# Designing an antibody Fv against a bacterial histidine triad nucleotide-binding protein

Target, a bacterial histidine triad nucleotide-binding protein: MNDSLFTKIRKGEIPGNIVYQDELCFAIEDIAPQAPIHILIIPIKEIEKVSDTSEEDINLLGHLLHVSKKIAQDHNLDNSYRLIINNGAKAGQTVFHIHVHLLGGKSLEWHPA

Starting heavy and light chains, each numbered sequentially: VH: DVQLQESGPSLVKPSQTLSLTCSVTGDSFRVSVLSWIRKFPGNRLEYMGYVLADGNAYYNPSLKSRISITRDTSKNQYYLDLNSVTTEDTATYYCANNNLNYWGQGTLVTVSA VL: DIVLTQSPATLSVTPGNSVSLSCRASQSIGNRLHWYQQKSHESPRLLIKYASFLMSGIPSRFSGSGSGTDFTLSINSVETEDFGMYFCQQSINSLYTFGGGTKLEIK

Co-folded model of the target and the binder:
């Protein structure tokens, strides 16, 4: 049983900058930021993809968005940020542990695909 | 809005344990990860470590054998213990959130016989 | 440890003039460089996060630039309240380190 990359960062087994943690999730800085502020919000529960969640996970998913809002507020993003969740390798997911990308700190062009 | 305040003794004798408390009031969401930093005479800042919401801590390797950072979630208090102090531990000690955007006022601790 | 070297150690300036403060990292830290101001008898105050993002409540005369290893804090038209110590700090990993500081003083 191997912990995900994100779980290893949370446990301190590999380097990462943890900027938030509660009983359900934690947040880290992305190592290759795509905006001045690029933070990943990650459930402690290891679920590979959003498509793998069940009704039991509805409150967890809502919590991730709520924490994303609070982190954005803490970084003075003034309600101007983008949240991205990639589901599956063809949609750009490279770590199979659910994570929300929070991007902000600049104007973000509309490019849905 | 969050406020952090350090408290504890201002004078500690060599070989004793330096023990400080950080009290957090206001929006504690912003202090889910609590850090300790010290500033030596001569303006050198040293990051000491942090504690996560689940009680796990990271310590600066130079201090790892002597340091403990803990928390009491029911009191919104965080603790720094530094064992076996010497005069080289004389510094102003700060608590801050892990993003280092909210700092306490700082407390000077002098280690002297 | 990632070493941050700040220069100059002291910068004397007449109010109204502009200045730039340098921070150089011993290895690439991307945009994980942050700037703090510390006045006498105060705790550090975060000015700039992620090299260039100005924090709320910080005057627009402050700006930051750079990436990788070379970073600059600029103060356009220095005011008397700007005098004090300035520190850079990196957060690429859990062992944060700080630069040695630049003292901004009145000329």
């Amino acid at each position: 049983m191997n912990d995900s990359l994100f779980t290893k960062i949370r446990k301190g087994e590999i380097p990462g900058n943890i900027v938030y943690q509660d009983e359900l999730c934690f947040a880290i800085e992305d190592i290759a930021p795509q905006a001045p502020i690029h933070i990943l919000i990650i459930p402690i529960k290891e679920i590979e993809k959003v498509s793998d969640t069940s009704e039991e996970d509805i409150n967890l998913l809502g919590h991730l968005l709520h924490v994303s809002k609070k982190i954005a507020q803490d970084h003075n993003l003034d309600n101007s940020y983008r949240l991205i969740i990639n589901n599956g390798a063809k949609a750009g997911q490279t770590v199979f542990h659910i994570h929300v990308h929070l991007l902000g700190g600049k104007s973000l062009e509309w490019h849905p695909a | 809005d969050v406020q952090l305040q350090e408290s504890g003794p201002s004078l500690v004798k060599p070989s004793q344990t330096l023990s400080l408390t950080c009290s957090v009031t206001g929006d504690s969401f912003r202090v889910s990860v609590l850090s300790w930093i010290r500033k030596f005479p001569g303006n050198r800042l040293e990051y000491m470590g942090y504690v996560l919401a689940d009680g796990n801590a990271y310590y600066n390797p130079s201090l790892k054998s002597r340091i403990s950072i803990t928390r009491d979630t029911s009191k919104n208090q965080y603790y720094l213990d530094l064992n076996s102090v010497t005069t080289e531990d004389t510094a102003t000690y700060y608590c801050a959130n892990n993003n280092l955007n909210y700092w306490g006022q700082g407390t000077l601790v002098t280690v002297s016989a | 440890d990632i070493v941050l070297t700040q220069s100059p150690a002291t910068l004397s300036v007449t109010p109204g003039n502009s200045v730039s403060l340098s921070c150089r990292a011993s290895q690439s830290i991307g945009n994980r460089l942050h700037w703090y101001q510390q006045k006498s008898h105060e705790s550090p105050r975060l000015l700039i996060k992620y090299a260039s993002f100005l924090m709320s409540g910080i005057p627009s005369r402050f700006s930051g630039s750079g990436s990788g290893t070379d970073f600059t804090l600029s103060i356009n038209s220095v005011e008397t309240e700007d005098f004090g110590m300035y520190f850079c700090q990196q957060s690429i990993n859990s062992l944060y380190t700080f630069g040695g500081g630049t003292k901004l003083e009145i000329k």

Nothing here was measured in an assay; all structures and effects on binding are a model's predictions.

1. With heavy N98R + light G30N, predicted affinity is higher. In CDR-H3, the arginine keeps the asparagine's hydrogen bond to the target I18 backbone, adds one to target N17 and packs against V19. In CDR-L1, where glycine made no steady contact, N30 bonds to the backbone of target I31. Either gain could be responsible, and the pair becomes the working design.

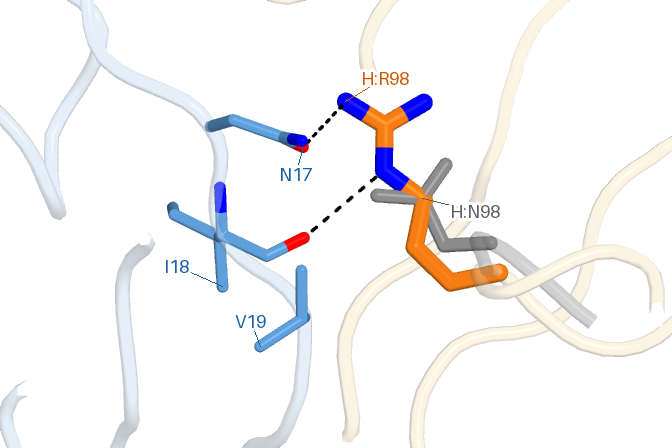
Heavy N98R beside target N17, I18 and V19, with the old side chain gray, the new one orange and the target's residues blue. The close-ups each come from a single predicted structure, whose polar contacts are dashed; a bond that most other predictions lack is treated as absent in the text.

2. Light I92E + Y96K, both in CDR-L3, is predicted to be damaging and is dropped. Neither isoleucine nor glutamate at 92 holds on to the target. Y96, however, both hydrogen-bonds to target N17 and lies against it, and lysine does neither, so the missing tyrosine is the likelier cause.

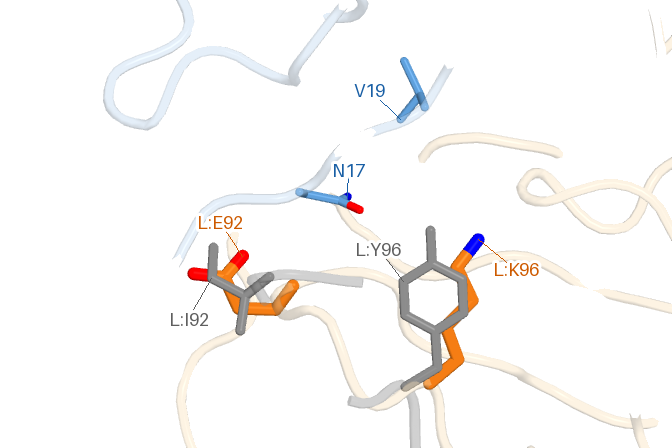
Light Y96K and I92E with target N17 and V19.

3. The modelled interaction gets weaker with heavy S32T + light N31V + light S91D. Threonine in CDR-H1 reproduces serine's contacts with target Y20 and the Q21 backbone. Valine in CDR-L1 forfeits the hydrogen bond to the target P36 backbone and only grazes P33. In CDR-L3, D91 keeps its main-chain bond to target N17 but brings a negative charge close to E29. I suspect the light-chain changes, and none of the three is kept.

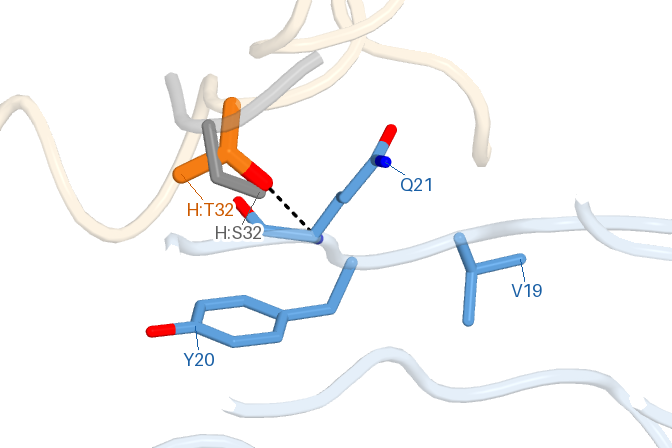
Heavy S32T near target V19, Y20 and Q21.

4. Heavy L52P + heavy N99Y + light I92F is expected to hurt, so the working design stands. Proline in CDR-H2 still meets target Q21 but loses leucine's contact with I18. In CDR-H3, tyrosine trades a hydrogen bond to target D74 for packing on V19, D74 and H75, perhaps a poor exchange beside a carboxylate. Light F92 finds no steady partner.

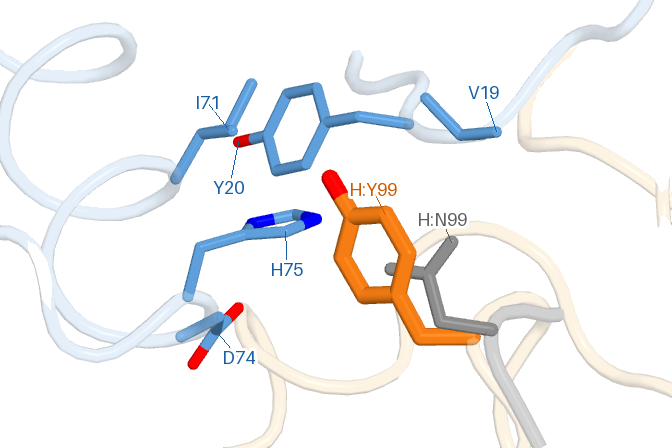
Heavy N99Y among target V19, Y20, I71, D74 and H75.

5. Heavy S32T + R98K is predicted to be tolerated, with no gain that would carry it forward. Threonine again behaves like serine. Lysine keeps the bond to target N17 and the packing on V19 but gives up the I18 backbone, while light S91 picks up a bond to target E29. A long, basic side chain that reaches N17 may be sufficient at heavy 98.

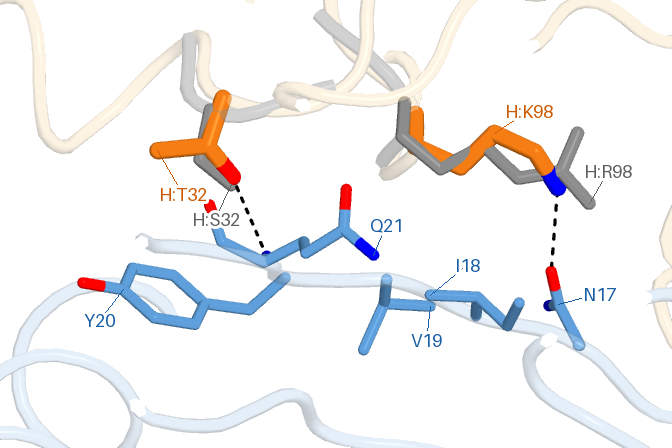
Heavy R98K and S32T alongside target N17 through Q21.

6. Under heavy N99G + light Y50H, the modelled interface deteriorates. Glycine removes the bond from position 99 to target D74, although heavy Y102 now makes one. In CDR-L2, histidine retains tyrosine's bond to target E29 and packing on I37, but leaves H75 and no longer packs on E29. It engages target P36, whose backbone loses its bond to light N31. The substitute contacts apparently fall short, and both mutations are discarded.

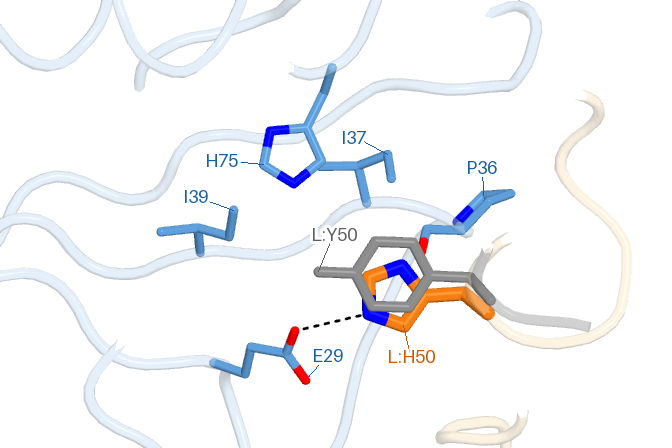
Light Y50H with target E29, P36, I37, I39 and H75.

7. For heavy V33H + light Y96F, predicted affinity is much lower. Histidine in CDR-H1 adds packing and a hydrogen bond at target Q21 to valine's contact with Y20. Elsewhere in that loop, though, heavy F29 leaves target Y20 and K70, and heavy R30 loses its salt bridge to D74. Phenylalanine lacks the hydroxyl of light Y96 and scarcely reaches target N17. Both sites may contribute, and neither change stays.

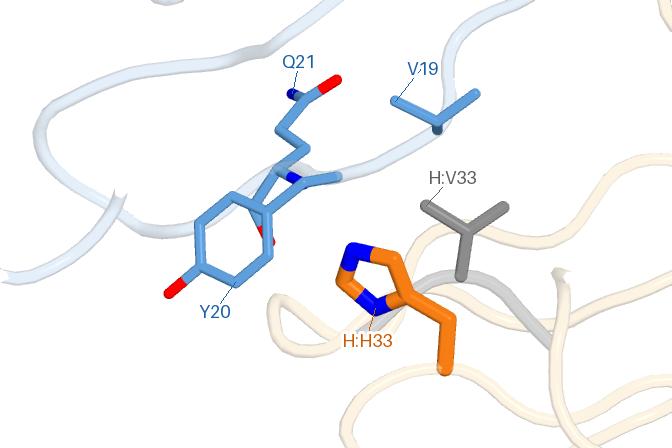
Heavy V33H next to target V19, Y20 and Q21.

8. Heavy V33I + light S94N is predicted to be advantageous. Isoleucine, one carbon larger than valine, extends the packing from target Y20 to I18 and V19, a largely hydrophobic stretch that should suit it. Heavy Y50 also settles against I18. In CDR-L3, N94 still bonds to the target G16 backbone, now through its own main chain. The added packing is the more plausible explanation, and both mutations enter the working design.

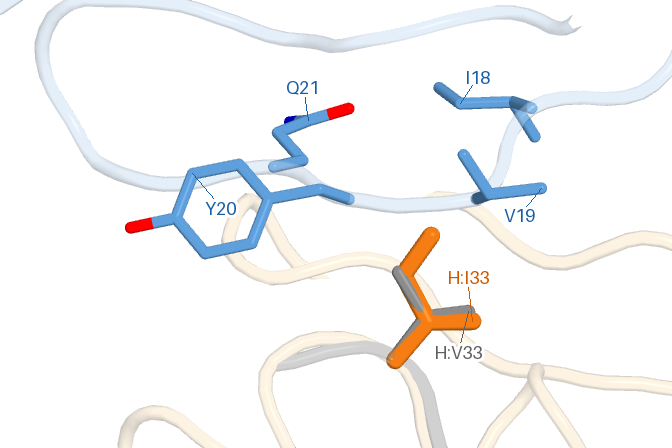
Heavy V33I along target I18, V19, Y20 and Q21.

9. The modelled interaction weakens with heavy S32Y + light K49R. Tyrosine stays on target Y20 and swaps the Q21 backbone bond for one to D74, while heavy F29 comes off Y20, K70 and I71. In the light framework, arginine keeps lysine's packing on target H75 and adds bonds to H75 and the D74 backbone. The new bonds may not repay the lost packing, though the contacts do not settle this. The candidate is set aside.

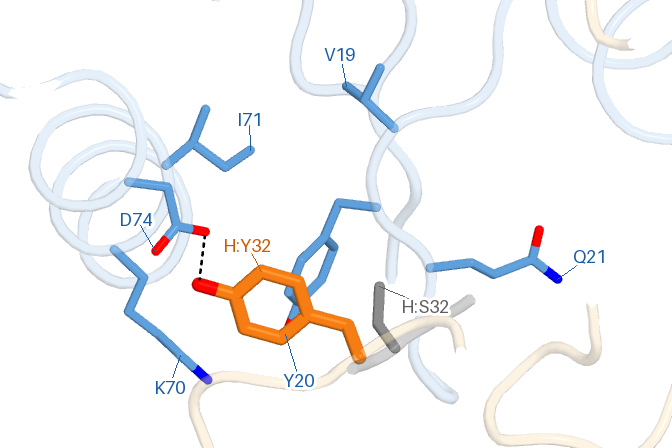
Heavy S32Y with target Y20, Q21, K70, I71 and D74.

10. Heavy S32W + light R32K + light F53L is expected to help, and all three are carried forward. Tryptophan exchanges the target Q21 backbone bond for one to V19 and spreads over Y20, K70, I71 and D74. Heavy F29 is displaced again, but this time the new ring covers everything it vacates. Heavy N99 and N101 also gain bonds to the D74 backbone.

Light K32 preserves the salt bridge to target E29 and the bond to the D30 backbone, losing only P33. In CDR-L2, L53 keeps target I37 and G105 and trades N76 and L77 for P36. The tryptophan looks the main contributor, but it is not tested alone.

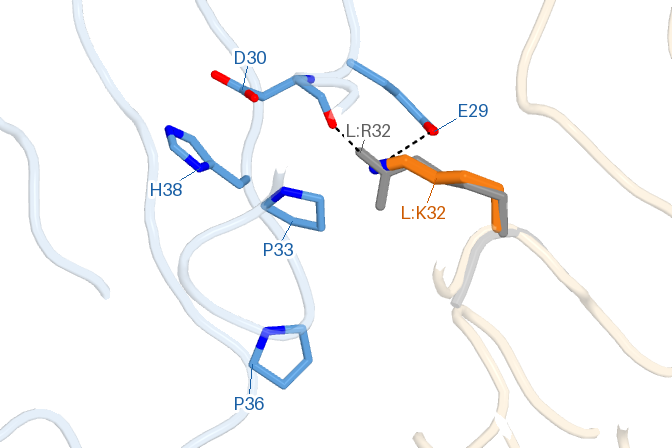
Light R32K near target E29, D30, P33, P36 and H38.

11. Predicted affinity is essentially unchanged by heavy F29M + light S91L, and neither is adopted. By now F29 only brushes target K70, so little is lost when methionine makes no steady contact. Light 91 bonds to target N17 through its main chain, which leucine does equally well. Heavy N99 and N101 lose their bonds to the target D74 backbone, perhaps offset by new ones from light K49 to H75.

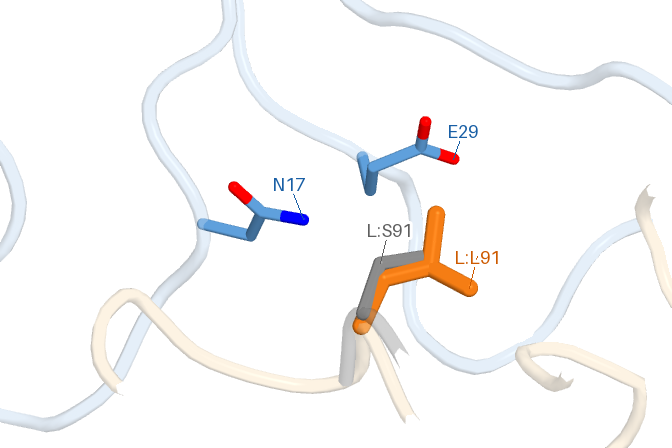
Light S91L beside target N17 and E29.

12. Heavy R98V + light S56T + light I92Q is predicted to be damaging and goes no further. Valine packs on target V19 but cannot supply arginine's bonds to N17 and the I18 backbone. In CDR-L2, T56 turns a glancing contact with target N76 into a hydrogen bond. Q92 gives up the packing that isoleucine now makes on target I31 and hardly reaches N17. Losing the polar reach of heavy 98 is probably part of the cost.

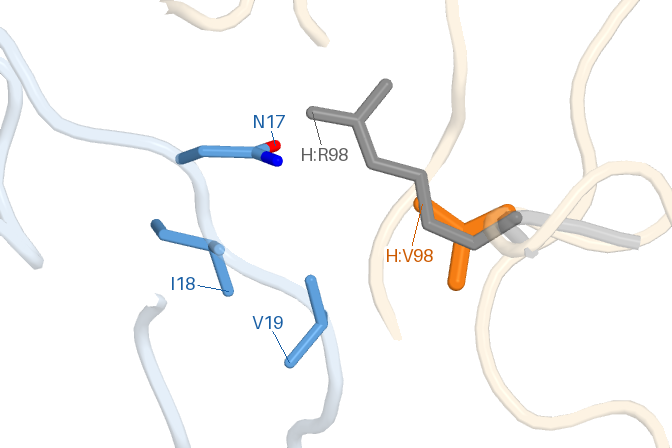
Heavy R98V with target N17, I18 and V19.

13. With heavy L52F + A53V in CDR-H2, the modelled interface deteriorates. Phenylalanine adds target I18 to leucine's contact with Q21, while valine loses alanine's marginal touch on Q21. Farther away, heavy N101 loses a bond to target D74. These modest changes do not clearly explain the result, and the working design is retained.

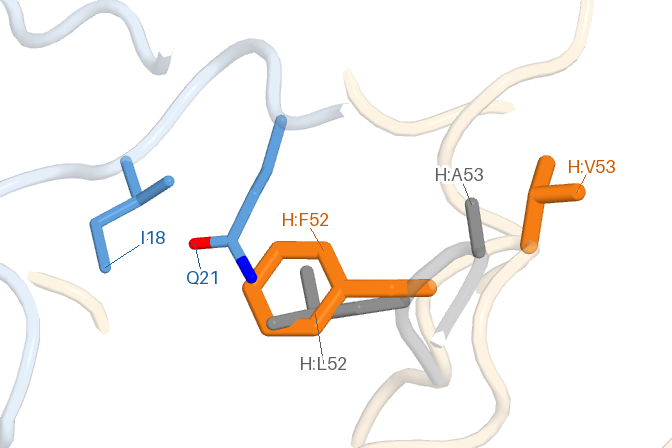
Heavy L52F and A53V near target I18 and Q21.

14. Predicted affinity is lower for heavy W32F + light K32R. Phenylalanine still covers target Y20, K70 and D74, but it misses I71 and has no ring NH to offer the V19 backbone. Arginine keeps lysine's contacts and regains target P33, while light Y50 comes off P36. The smaller ring seems the likelier culprit, and both mutations are rejected.

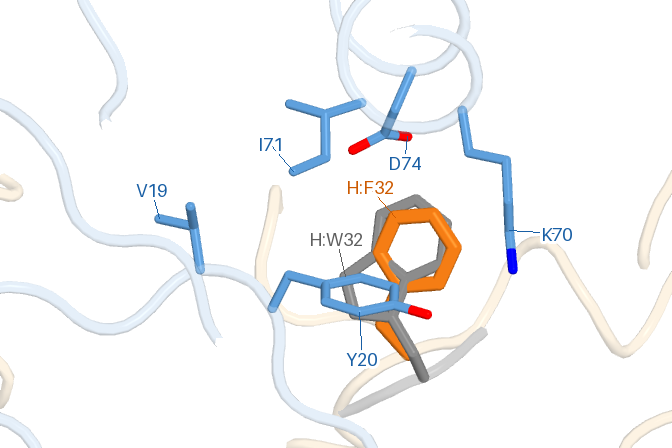
Heavy W32F among target V19, Y20, K70, I71 and D74.

15. Light L53V + S91R is predicted to be roughly neutral, leaving the working design as it is. The shorter valine keeps target P36 but lets go of I37 and G105, suggesting that this packing is not critical. Arginine at 91 makes the same main-chain bond to target N17 as serine, and its side chain adds no steady contact.

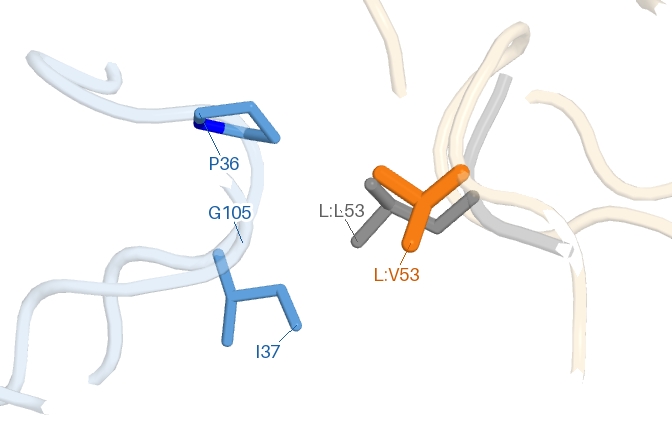
Light L53V with target P36, I37 and G105.

16. The modelled interaction gets far weaker with heavy W32L + light Y96T, which is not kept. Leucine holds target Y20 and picks up D22, but abandons K70, I71, D74 and the V19 backbone bond. Heavy N99 and N101 also lose bonds to D74. Threonine at light 96 appears too short to reach target N17. Two anchors probably fail together, and their shares cannot be separated.

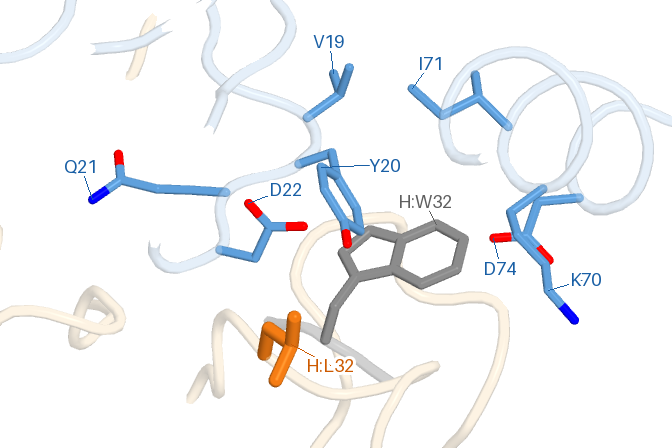
Heavy W32L with target V19 through D22, K70, I71 and D74.

The best design overall is candidate 10, which carries heavy S32W + V33I + N98R and light G30N + R32K + F53L + S94N. Its predicted affinity is much higher than that of the start, and its interface is modelled with confidence.

Final sequences: VH: DVQLQESGPSLVKPSQTLSLTCSVTGDSFRVWILSWIRKFPGNRLEYMGYVLADGNAYYNPSLKSRISITRDTSKNQYYLDLNSVTTEDTATYYCANRNLNYWGQGTLVTVSA VL: DIVLTQSPATLSVTPGNSVSLSCRASQSINNKLHWYQQKSHESPRLLIKYASLLMSGIPSRFSGSGSGTDFTLSINSVETEDFGMYFCQQSINNLYTFGGGTKLEIK

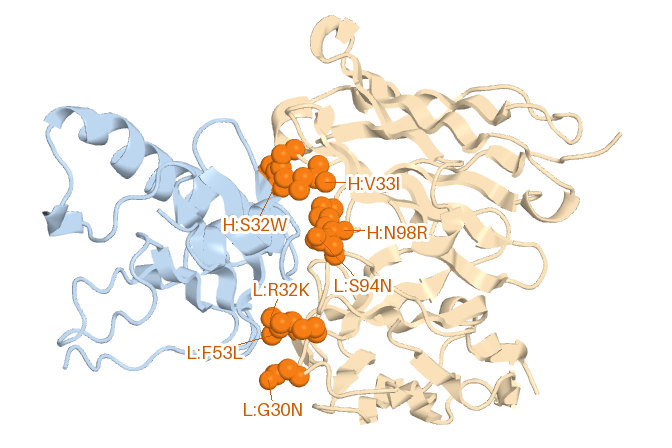
The final complex, with the target pale blue, the binder pale orange and the side chains that differ from the start as orange spheres.

The predictions favor a binder that grips target N17 through Y20 and bridges to the helix bearing K70, I71 and D74. Tryptophan at heavy 32 spans that gap and bonds to the V19 backbone, with aliphatic isoleucine beside it at heavy 33. Target N17 is best served by tyrosine at light 96 and arginine or lysine at heavy 98. Target D74 takes hydrogen bonds from the asparagines at heavy 99 and 101. Around target E29 and P36, the light chain does well with asparagine at 31, a basic residue at 32 and tyrosine at 50.

There appears to be latitude at light 53 and 91, and at heavy 29 once the tryptophan is present. The predictions argue against an acid near target E29, a smaller replacement for that tryptophan, a short hydrophobe at heavy 98, and replacing light Y96, heavy N99 or heavy L52. Every candidate changes several residues at once, so these preferences for individual positions remain inferences.